# Side-chain substitutions in a nanobody against a DUF1987 protein

The target is a DUF1987 domain-containing protein from Bacteroidota.

Target sequence: MEPLYIEGTDESPEIILDKSAGNFEFKGKSLPEDVKAFYNPVLEWLDGYIANPNPDTVVNFRMDYFNSASAKQIMDILTCFEKVYQKGNDVLIRWHFASDDEDMEDAGASYEGIVDLPIELIAY

Starting nanobody, numbered sequentially along the chain: QLQLVESGGGLVQAGGSMRLSCAASGSIAQNLVGWHRQAPGKQRELVAAIMLSLRFYDDSVKGRFTISRDNTKNTVYLQMNSLKVEDTAVYYCARDDIDTDEFAYWGQGTQVTVSS

Co-folded model of the target and the binder:
């Protein structure tokens, strides 16, 4: 399957989904005007990935900020990786947060309580 | 058939506090629930939202307003402190539609008036 690359902007994250390289990354700010239109290609790609995933998947979230609408989409993204994990594959989510960003740390901890996935909370 | 009923609005002096309640007729535990407000002549704006343990605030109210939820009562609250005249608006509770990811279920609103 071809990799998905979305260039980041001041209002939307950089996204890298590359099965052959094993590179899964979400970085930056997420407040797109049409959140569903922005994330639909991502969710479609992940739906294809679930059908034939890598044995090991490591996903890095390096978010600076996201709004409430994006929080729902991030939950759907994590649910896709949860399905990969439930099929017996190894999945690890690395949730990066600035050490002075309590809101981002709390967001990662909240997702850890919601999805059945190994999530590492990584201060930087 | 989900119904949302706001209560707790009224008249308050600037600098005062007020708590709004949004009672839902069904479960809201897995939904995004938001408090919105509309001042005369202005567009409706999202003030605060809650989803599970995640809380979001408009910059104009951060540090003054707190959103919370009681799932045993299917109720969402908005605690408003240090109220300003510009907070005067009709406040609406809304729940998202999971299929569209838009706020689709709206209460009738409760008036908040902040006098100087």
């Amino acid at each position: 399957m071809e990799p998905l690359y979305i260039e980041g902007t001041d209002e939307s994250p950089e996204i890298i989904l590359d099965k052959s390289a094993g590179n899964f990354e979400f970085k930056g700010k997420s407040l797109p005007e049409d959140v569903k239109a922005f994330y639909n290609p991502v969710l479609e790609w992940l739906d294809g990935y679930i059908a034939n995933p890598n044995p090991d998947t490591v996903v890095n979230f390096r978010m600076d900020y996201f709004n409430s609408a994006s929080a729902k989409q991030i939950m759907d993204i994590l649910t896709c990786f949860e399905k990969v994990y439930q099929k017996g594959n190894d999945v690890l989510i690395r949730w990066h947060f600035a050490s002075d960003d309590e809101d981002m740390e709390d967001a990662g901890a909240s997702y850890e309580g919601i999805v059945d996935l190994p999530i590492e909370l990584i201060a930087y | 058939q989900l119904q949302l009923v706001e209560s707790g609005g009224g008249l308050v002096q600037a600098g005062g506090s007020m708590r709004l309640s949004c009672a839902a007729s069904g479960s809201i535990a897995q939904n995004l629930v938001g408090w919105h407000r509309q001042a005369p002549g202005k567009q409706r704006e999202l003030v605060a939202a809650i989803m599970l343990s995640l809380r979001f605030y408009d910059d104009s109210v951060k540090g003054r307003f707190t959103i919370s939820r009681d799932n045993t009562k299917n109720t969402v609250y908005l605690q408003m402190n240090s109220l300003k005249v510009e907070d005067t608006a009709v406040y609406y509770c809304a729940r998202d539609d999971i299929d569209t990811d838009e706020f689709a279920y709206w209460g009738q609103g409760t008036q908040v008036t902040v006098s100087s």

All structures and binding outcomes described here are computational predictions, and none has been measured.

## Variant 1: F56M

The substitution F56M, in the binder's CDR2 loop, greatly reduces predicted binding. In the starting design, Phe56 rests against target residues Phe66, Asn67, Ser68 and Ala71, where a loop meets a helix. With methionine, the model finds no reliable binding arrangement, suggesting that a flexible chain cannot replace the flat ring. The starting sequence remains the working design.

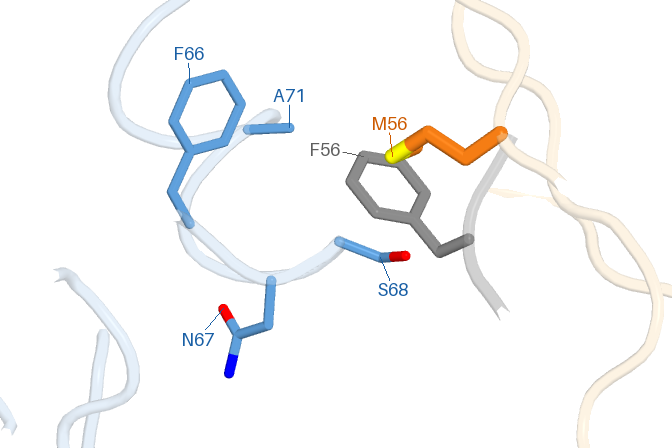
F56M is shown with the old side chain in gray, the new one in orange, and target residues Phe66, Asn67, Ser68 and Ala71 in blue. Only one of the repeated predictions is pictured each time, with dashes for its possible hydrogen bonds; the text goes by what most predictions agree on, which may be fewer bonds.

## Variant 2: L54Y

For L54Y, also in CDR2, the predicted effect is strongly negative. The binder's Leu54 lies against Ala107, Ser110 and Tyr111 on a target helix, whereas the tyrosine variant cannot be placed with confidence. A larger, rigid ring with a polar tip may not fit the space that leucine fills. Leu54 stays.

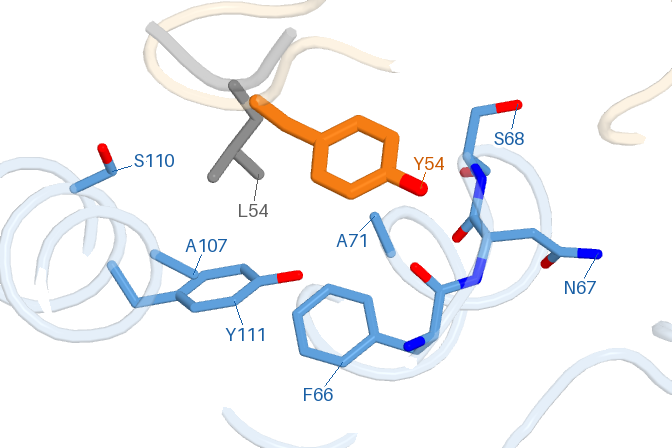
L54Y is overlaid on the working design's pose, near target residues including Phe66, Ala107, Ser110 and Tyr111.

## Variant 3: F56Y

With F56Y, the nanobody is far less likely to bind, by the model. Tyrosine keeps the ring that meets the target's Phe66, Asn67, Ser68 and Ala71, yet no dependable complex emerges. Its added hydroxyl may lack room, or may be buried without a hydrogen-bond partner. Phe56 is retained.

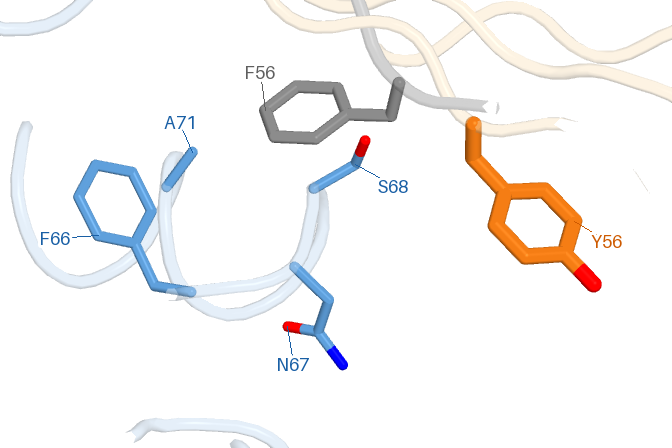
F56Y appears beside target residues Phe66, Asn67, Ser68 and Ala71.

## Variant 4: L32S

Predicted binding is essentially unchanged by L32S in CDR1. The binder's Leu32 sits against target Ser68, which the smaller serine only grazes. Elsewhere, binder Asp101 gains contact with target Lys36. Either the leucine contributes little or the two changes offset each other. The working design keeps Leu32.

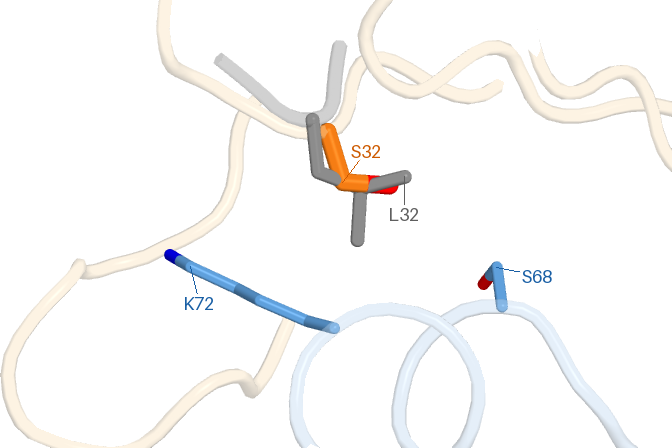
L32S is shown with target residues Ser68 and Lys72.

## Variant 5: L32I and S53T

Combining L32I with S53T in CDR2 improves predicted binding. The binder's Ile32 keeps the contact with target Ser68 and also reaches Lys72. Binder Ser53 donates or accepts a hydrogen bond at target Ser110, while its threonine replacement only brushes Ser110 and Ile114. Binder Asp101 also trades its salt bridge with target Lys36 for a packing contact.

Isoleucine's branching may suit the helix surface, but neither substitution can be credited separately. Both enter the working design.

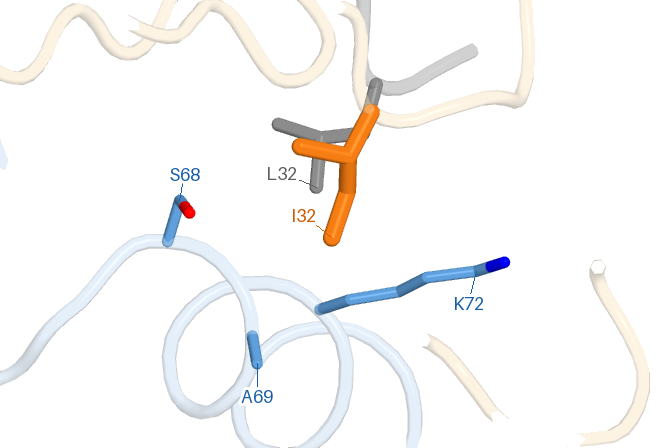
L32I is drawn against target residues Ser68, Ala69 and Lys72.

## Variant 6: I32W

I32W sharply reduces predicted binding. Where the binder's Ile32 fits against target Ser68 and Lys72, tryptophan leaves the model without a convincing complex. Its double ring is probably too bulky for a position so close to the helix, and Ile32 is kept.

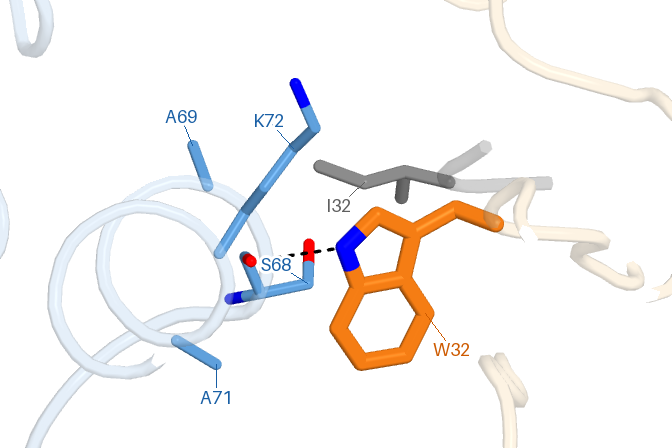
I32W appears with target residues Ser68, Ala69, Ala71 and Lys72.

## Variant 7: L52T and T53R

The CDR2 pair L52T and T53R has a strongly negative predicted effect. In the working design, Leu52 covers the target's hydrophobic Met75 and Ile114, while binder Thr53 makes only glancing contact. The variant has no trustworthy pose. Threonine could cover that patch poorly, arginine could bring unwelcome bulk and charge, or both. Neither is adopted.

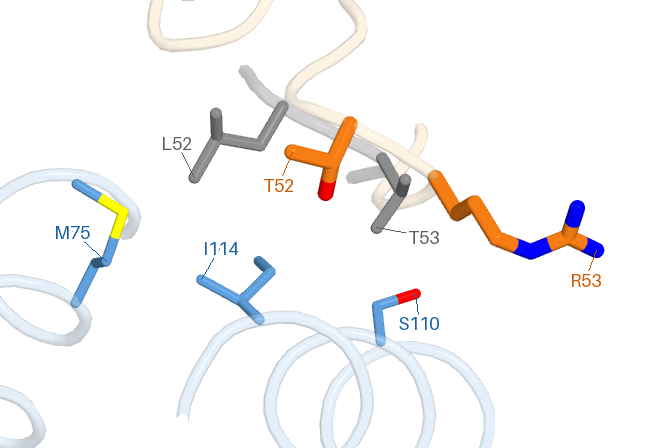
L52T and T53R are shown near target residues Met75, Ser110 and Ile114.

## Variant 8: F56H and D96Q

F56H together with D96Q in CDR3 makes binding much less likely, by the model. Histidine puts a smaller, more polar ring where phenylalanine meets the target around Phe66. Glutamine removes the charge that lets binder Asp96 form a salt bridge with target Lys72. No reliable complex is predicted, and either loss could be responsible. The working design stands.

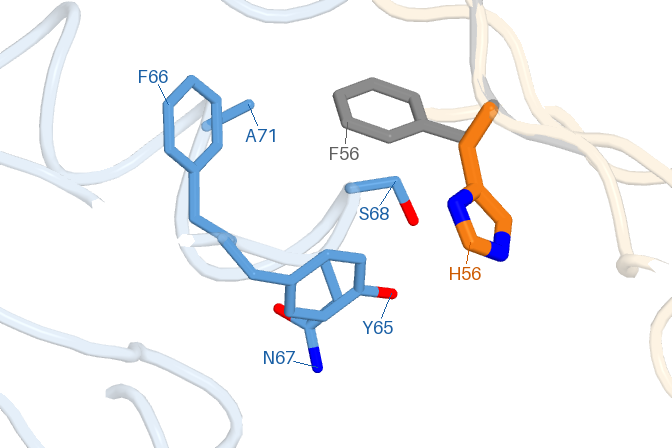
F56H is superimposed on the working design's pose beside target residues Tyr65, Phe66, Asn67, Ser68 and Ala71.

## Variant 9: F56T

Predicted binding falls steeply with F56T, and the nanobody's placement becomes uncertain. Threonine is probably too short to span the target's Phe66, Asn67, Ser68 and Ala71 as phenylalanine does. Together with the methionine and tyrosine results, this suggests a site that selects for shape as well as nonpolar character. Binder Phe56 stays.

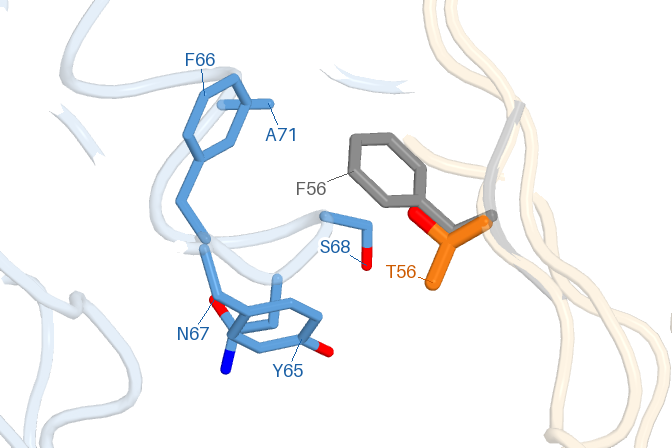
F56T is laid onto the working design's pose with target residues Tyr65, Phe66, Asn67, Ser68 and Ala71.

## Variant 10: I32L and L54V

When I32L accompanies L54V, predicted binding is greatly reduced. The model cannot settle on a complex, so the new contacts are unknown. Because the starting binder accommodates Leu32, suspicion falls on the shorter Val54, which may not reach target Ala107, Ser110 and Tyr111 as leucine does. The pair does not isolate that effect, and both substitutions are dropped.

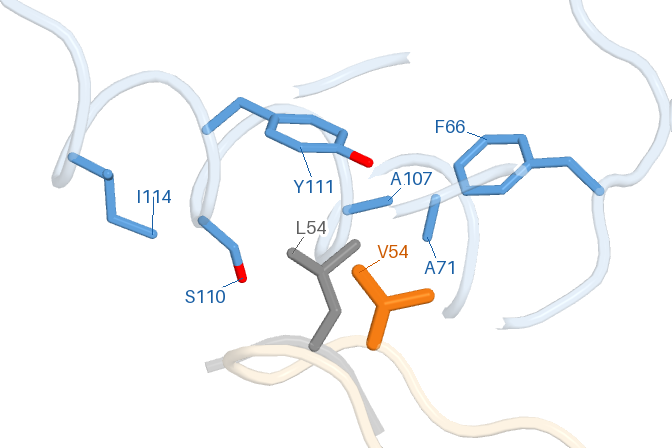
L54V is shown among target residues including Ala107, Ser110, Tyr111 and Ile114.

## Variant 11: I98D

The predicted effect of I98D in CDR3 is positive. Both isoleucine and aspartate lie at the fringe of the target's Lys36 and Lys72, so direct contacts do not explain the gain. A negative charge near these lysines may supply longer-range attraction. Asp98 joins the working design.

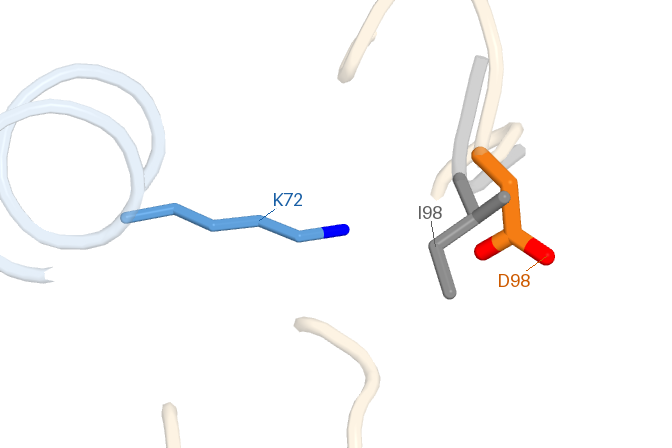
I98D appears near target residue Lys72.

## Variant 12: M51F

M51F in CDR2 makes the nanobody more likely to bind, by the model. Binder Met51 contacts the target's Ala71 and Lys72, and phenylalanine keeps both while extending to Met75. The broad, rigid ring plausibly buries more of this helix's nonpolar surface. Phe51 is carried forward.

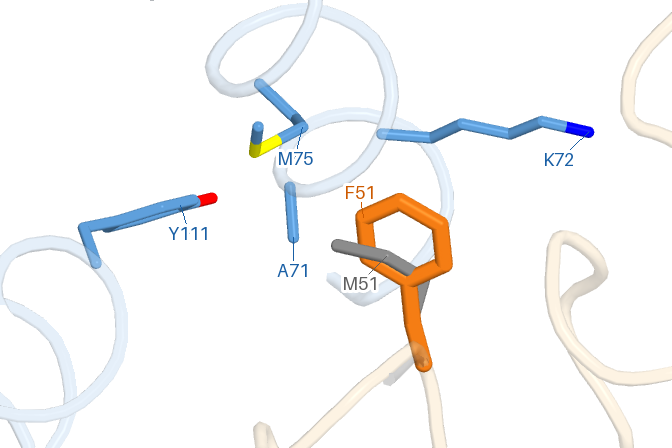
M51F is drawn with target residues Ala71, Lys72, Met75 and Tyr111.

## Variant 13: F51G

With F51G, predicted binding is severely reduced. Glycine removes the entire side chain that covers target Ala71, Lys72 and Met75, and no credible pose remains. Lost hydrophobic packing is a likely cause, perhaps compounded by a more flexible CDR2 backbone. The binder keeps Phe51.

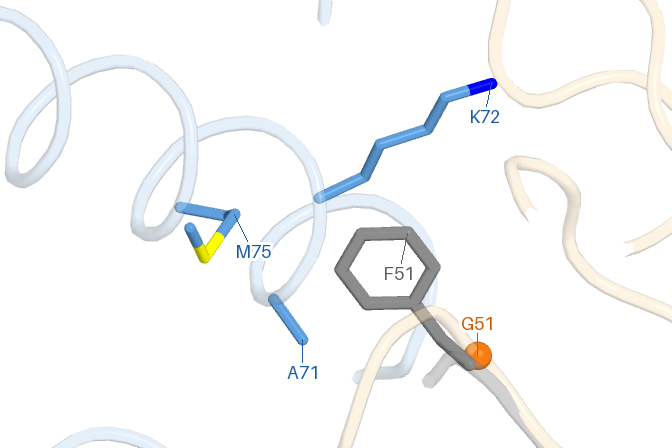
F51G is overlaid on the working design's pose beside target residues Ala71, Lys72 and Met75.

## Variant 14: I32W and T100Y

Pairing I32W with T100Y in CDR3 has a strongly negative predicted effect. Binder Ile32 rests on target Ser68 and Lys72, while binder Thr100 only skims target Val35 and Lys36. The variant cannot be positioned reliably. Tryptophan alone behaves this way in variant 6, so little can be inferred about the tyrosine. Both are set aside.

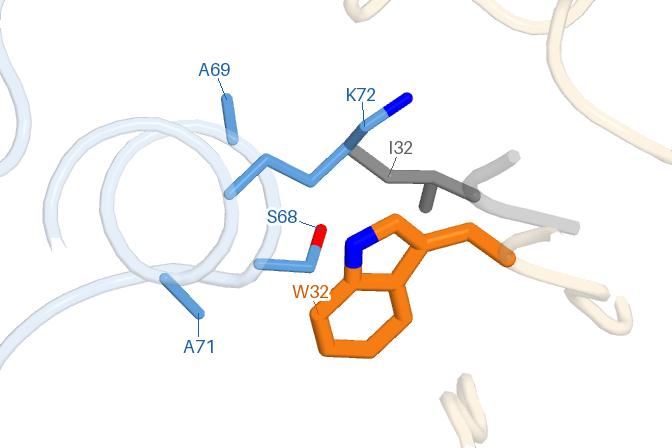
I32W is shown beside target residues Ser68, Ala69, Ala71 and Lys72.

## Variant 15: D99Y

D99Y in CDR3 leaves predicted binding about the same. Aspartate and tyrosine each make only marginal contact with target Lys36. Tolerance of such different sizes and charges suggests that this side chain contributes little to the interface. The working design retains Asp99.

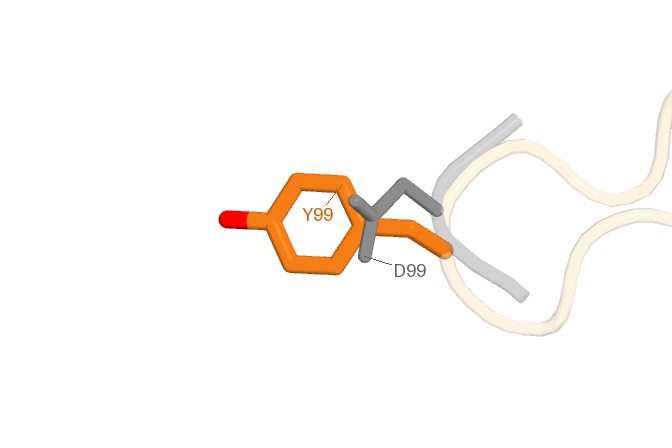
D99Y is shown with no target residue close enough to be drawn.

## Variant 16: I32F

The I32F variant is far less likely to bind, by the model. Phenylalanine keeps isoleucine's contacts with target Ser68 and Lys72 and adds Ala71. However, binder Phe51 loses target Ala71, and binder Phe56 loses target Asn67. The new ring appears to crowd its neighbors, gaining a local contact at the expense of CDR2 packing. Ile32 stays.

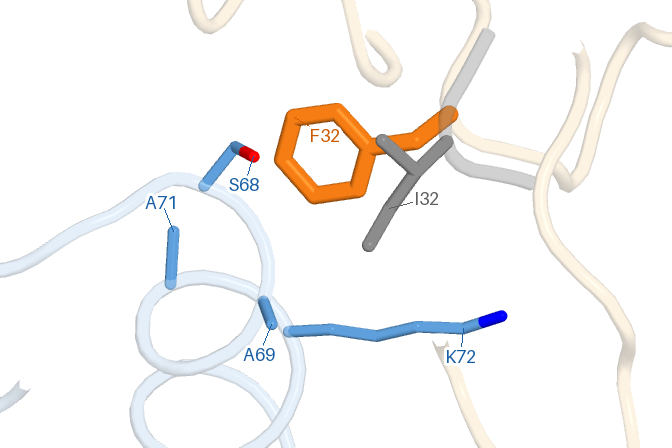
I32F appears against target residues Ser68, Ala69, Ala71 and Lys72.

## Variant 17: D101L

Predicted binding is improved by D101L in CDR3. Binder Asp101 lies against target Lys72, forms a salt bridge with it and hydrogen-bonds to target Gln73. Leucine gives up those polar bonds but nestles among the target's Val35, Lys36, Lys72 and Gln73. Binder Gln30 also gains a backbone hydrogen bond to target Lys72.

Lysine and glutamine have nonpolar stems beneath their polar tips, and covering these along with the valine may be worth more than polar bonds that compete with water. Leu101 enters the working design.

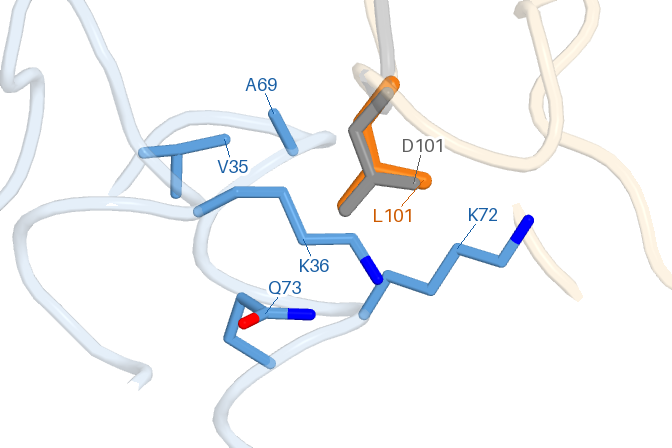
D101L is shown among target residues Val35, Lys36, Ala69, Lys72 and Gln73.

## Variant 18: I32T and F51E

Together, I32T and F51E greatly reduce predicted binding. Binder Ile32 now contacts target Ser68, Ala69 and Lys72, and binder Phe51 covers target Ala71, Lys72 and Met75. Making both positions polar leaves no well-defined complex. Glutamate could in principle pair with the lysine, but burying its charge beside methionine is probably costly. The two effects cannot be separated, and neither substitution is kept.

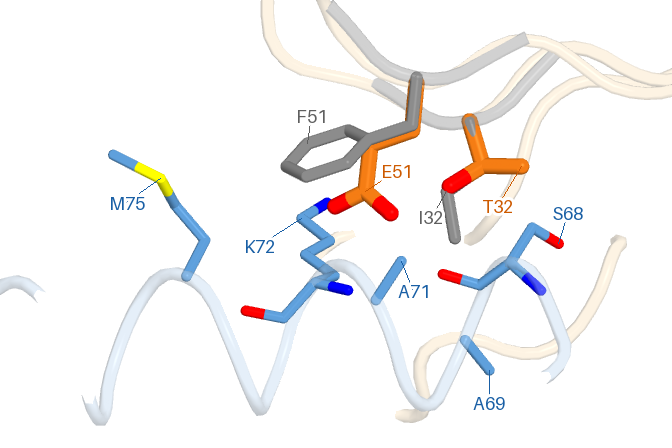
F51E and I32T are superimposed on the working design's pose with target residues Ser68, Ala69, Ala71, Lys72 and Met75.

## Variant 19: T53Y

For T53Y, the predicted effect is negative. Threonine lightly touches target Ser110 and Ile114, whereas tyrosine grazes only Ser110. Nearby, binder Leu54 gains contact with target Phe66, but binder Leu52 loses target Met75. The large ring may shift CDR2 into a less favorable fit, and Thr53 is retained.

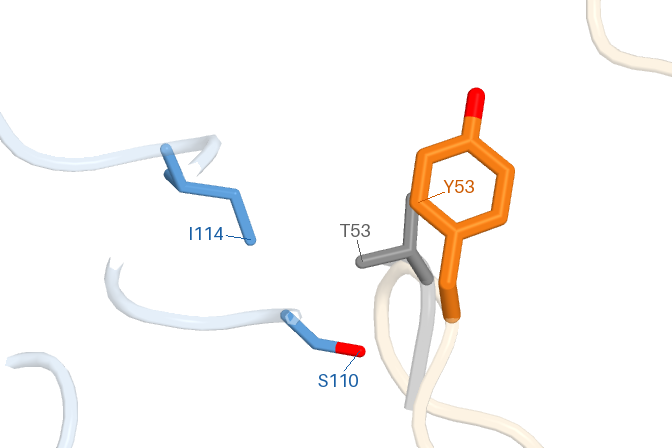
T53Y is drawn near target residues Ser110 and Ile114.

## The final design and what the target favors

The best design overall is variant 17, which carries L32I, M51F, S53T, I98D and D101L. Its predicted binding is greatly improved over the start, and its interface is modelled with confidence.

Final sequence: QLQLVESGGGLVQAGGSMRLSCAASGSIAQNIVGWHRQAPGKQRELVAAIFLTLRFYDDSVKGRFTISRDNTKNTVYLQMNSLKVEDTAVYYCARDDDDTLEFAYWGQGTQVTVSS

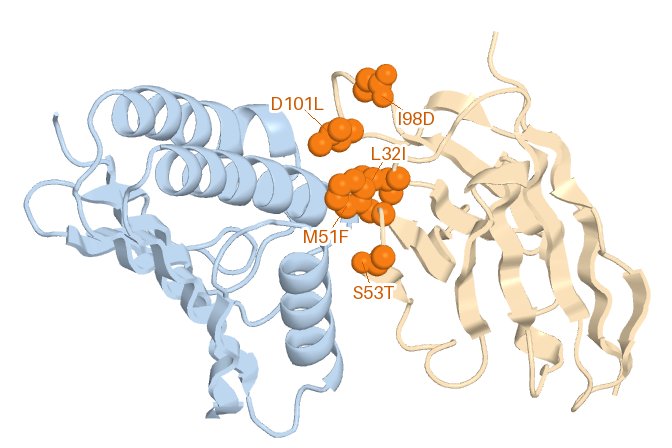
The final complex shows the target in pale blue and the binder in pale orange, with side chains that differ from the start as orange spheres.

The predictions favor a closely fitted hydrophobic core from CDR2. The binder's Phe51 covers target Ala71, Lys72 and Met75, and its Leu52 bridges target Met75 and Ile114. Its Leu54 meets the target helix around Tyr111, and its Phe56 fits the junction around target Phe66. Beyond CDR2, the favored side chains are aliphatic: isoleucine at binder position 32, gained alongside Thr53, and leucine at 101.

Polar contacts complete the modelled interface. Binder Asp96 and Lys62 form salt bridges with target Lys72 and Asp103, respectively, and binder Gln30 makes a backbone hydrogen bond to that same lysine, though none is tested alone. Aspartate is preferred to isoleucine at binder position 98, while position 99 appears tolerant.

The predictions argue against large rings at binder positions 32, 53 and 54, against stripping nonpolar bulk from position 51, and against replacing Phe56, even with tyrosine. They favor nonpolar side chains sized to each site, with negative charge near the target's lysines where it does not displace useful packing.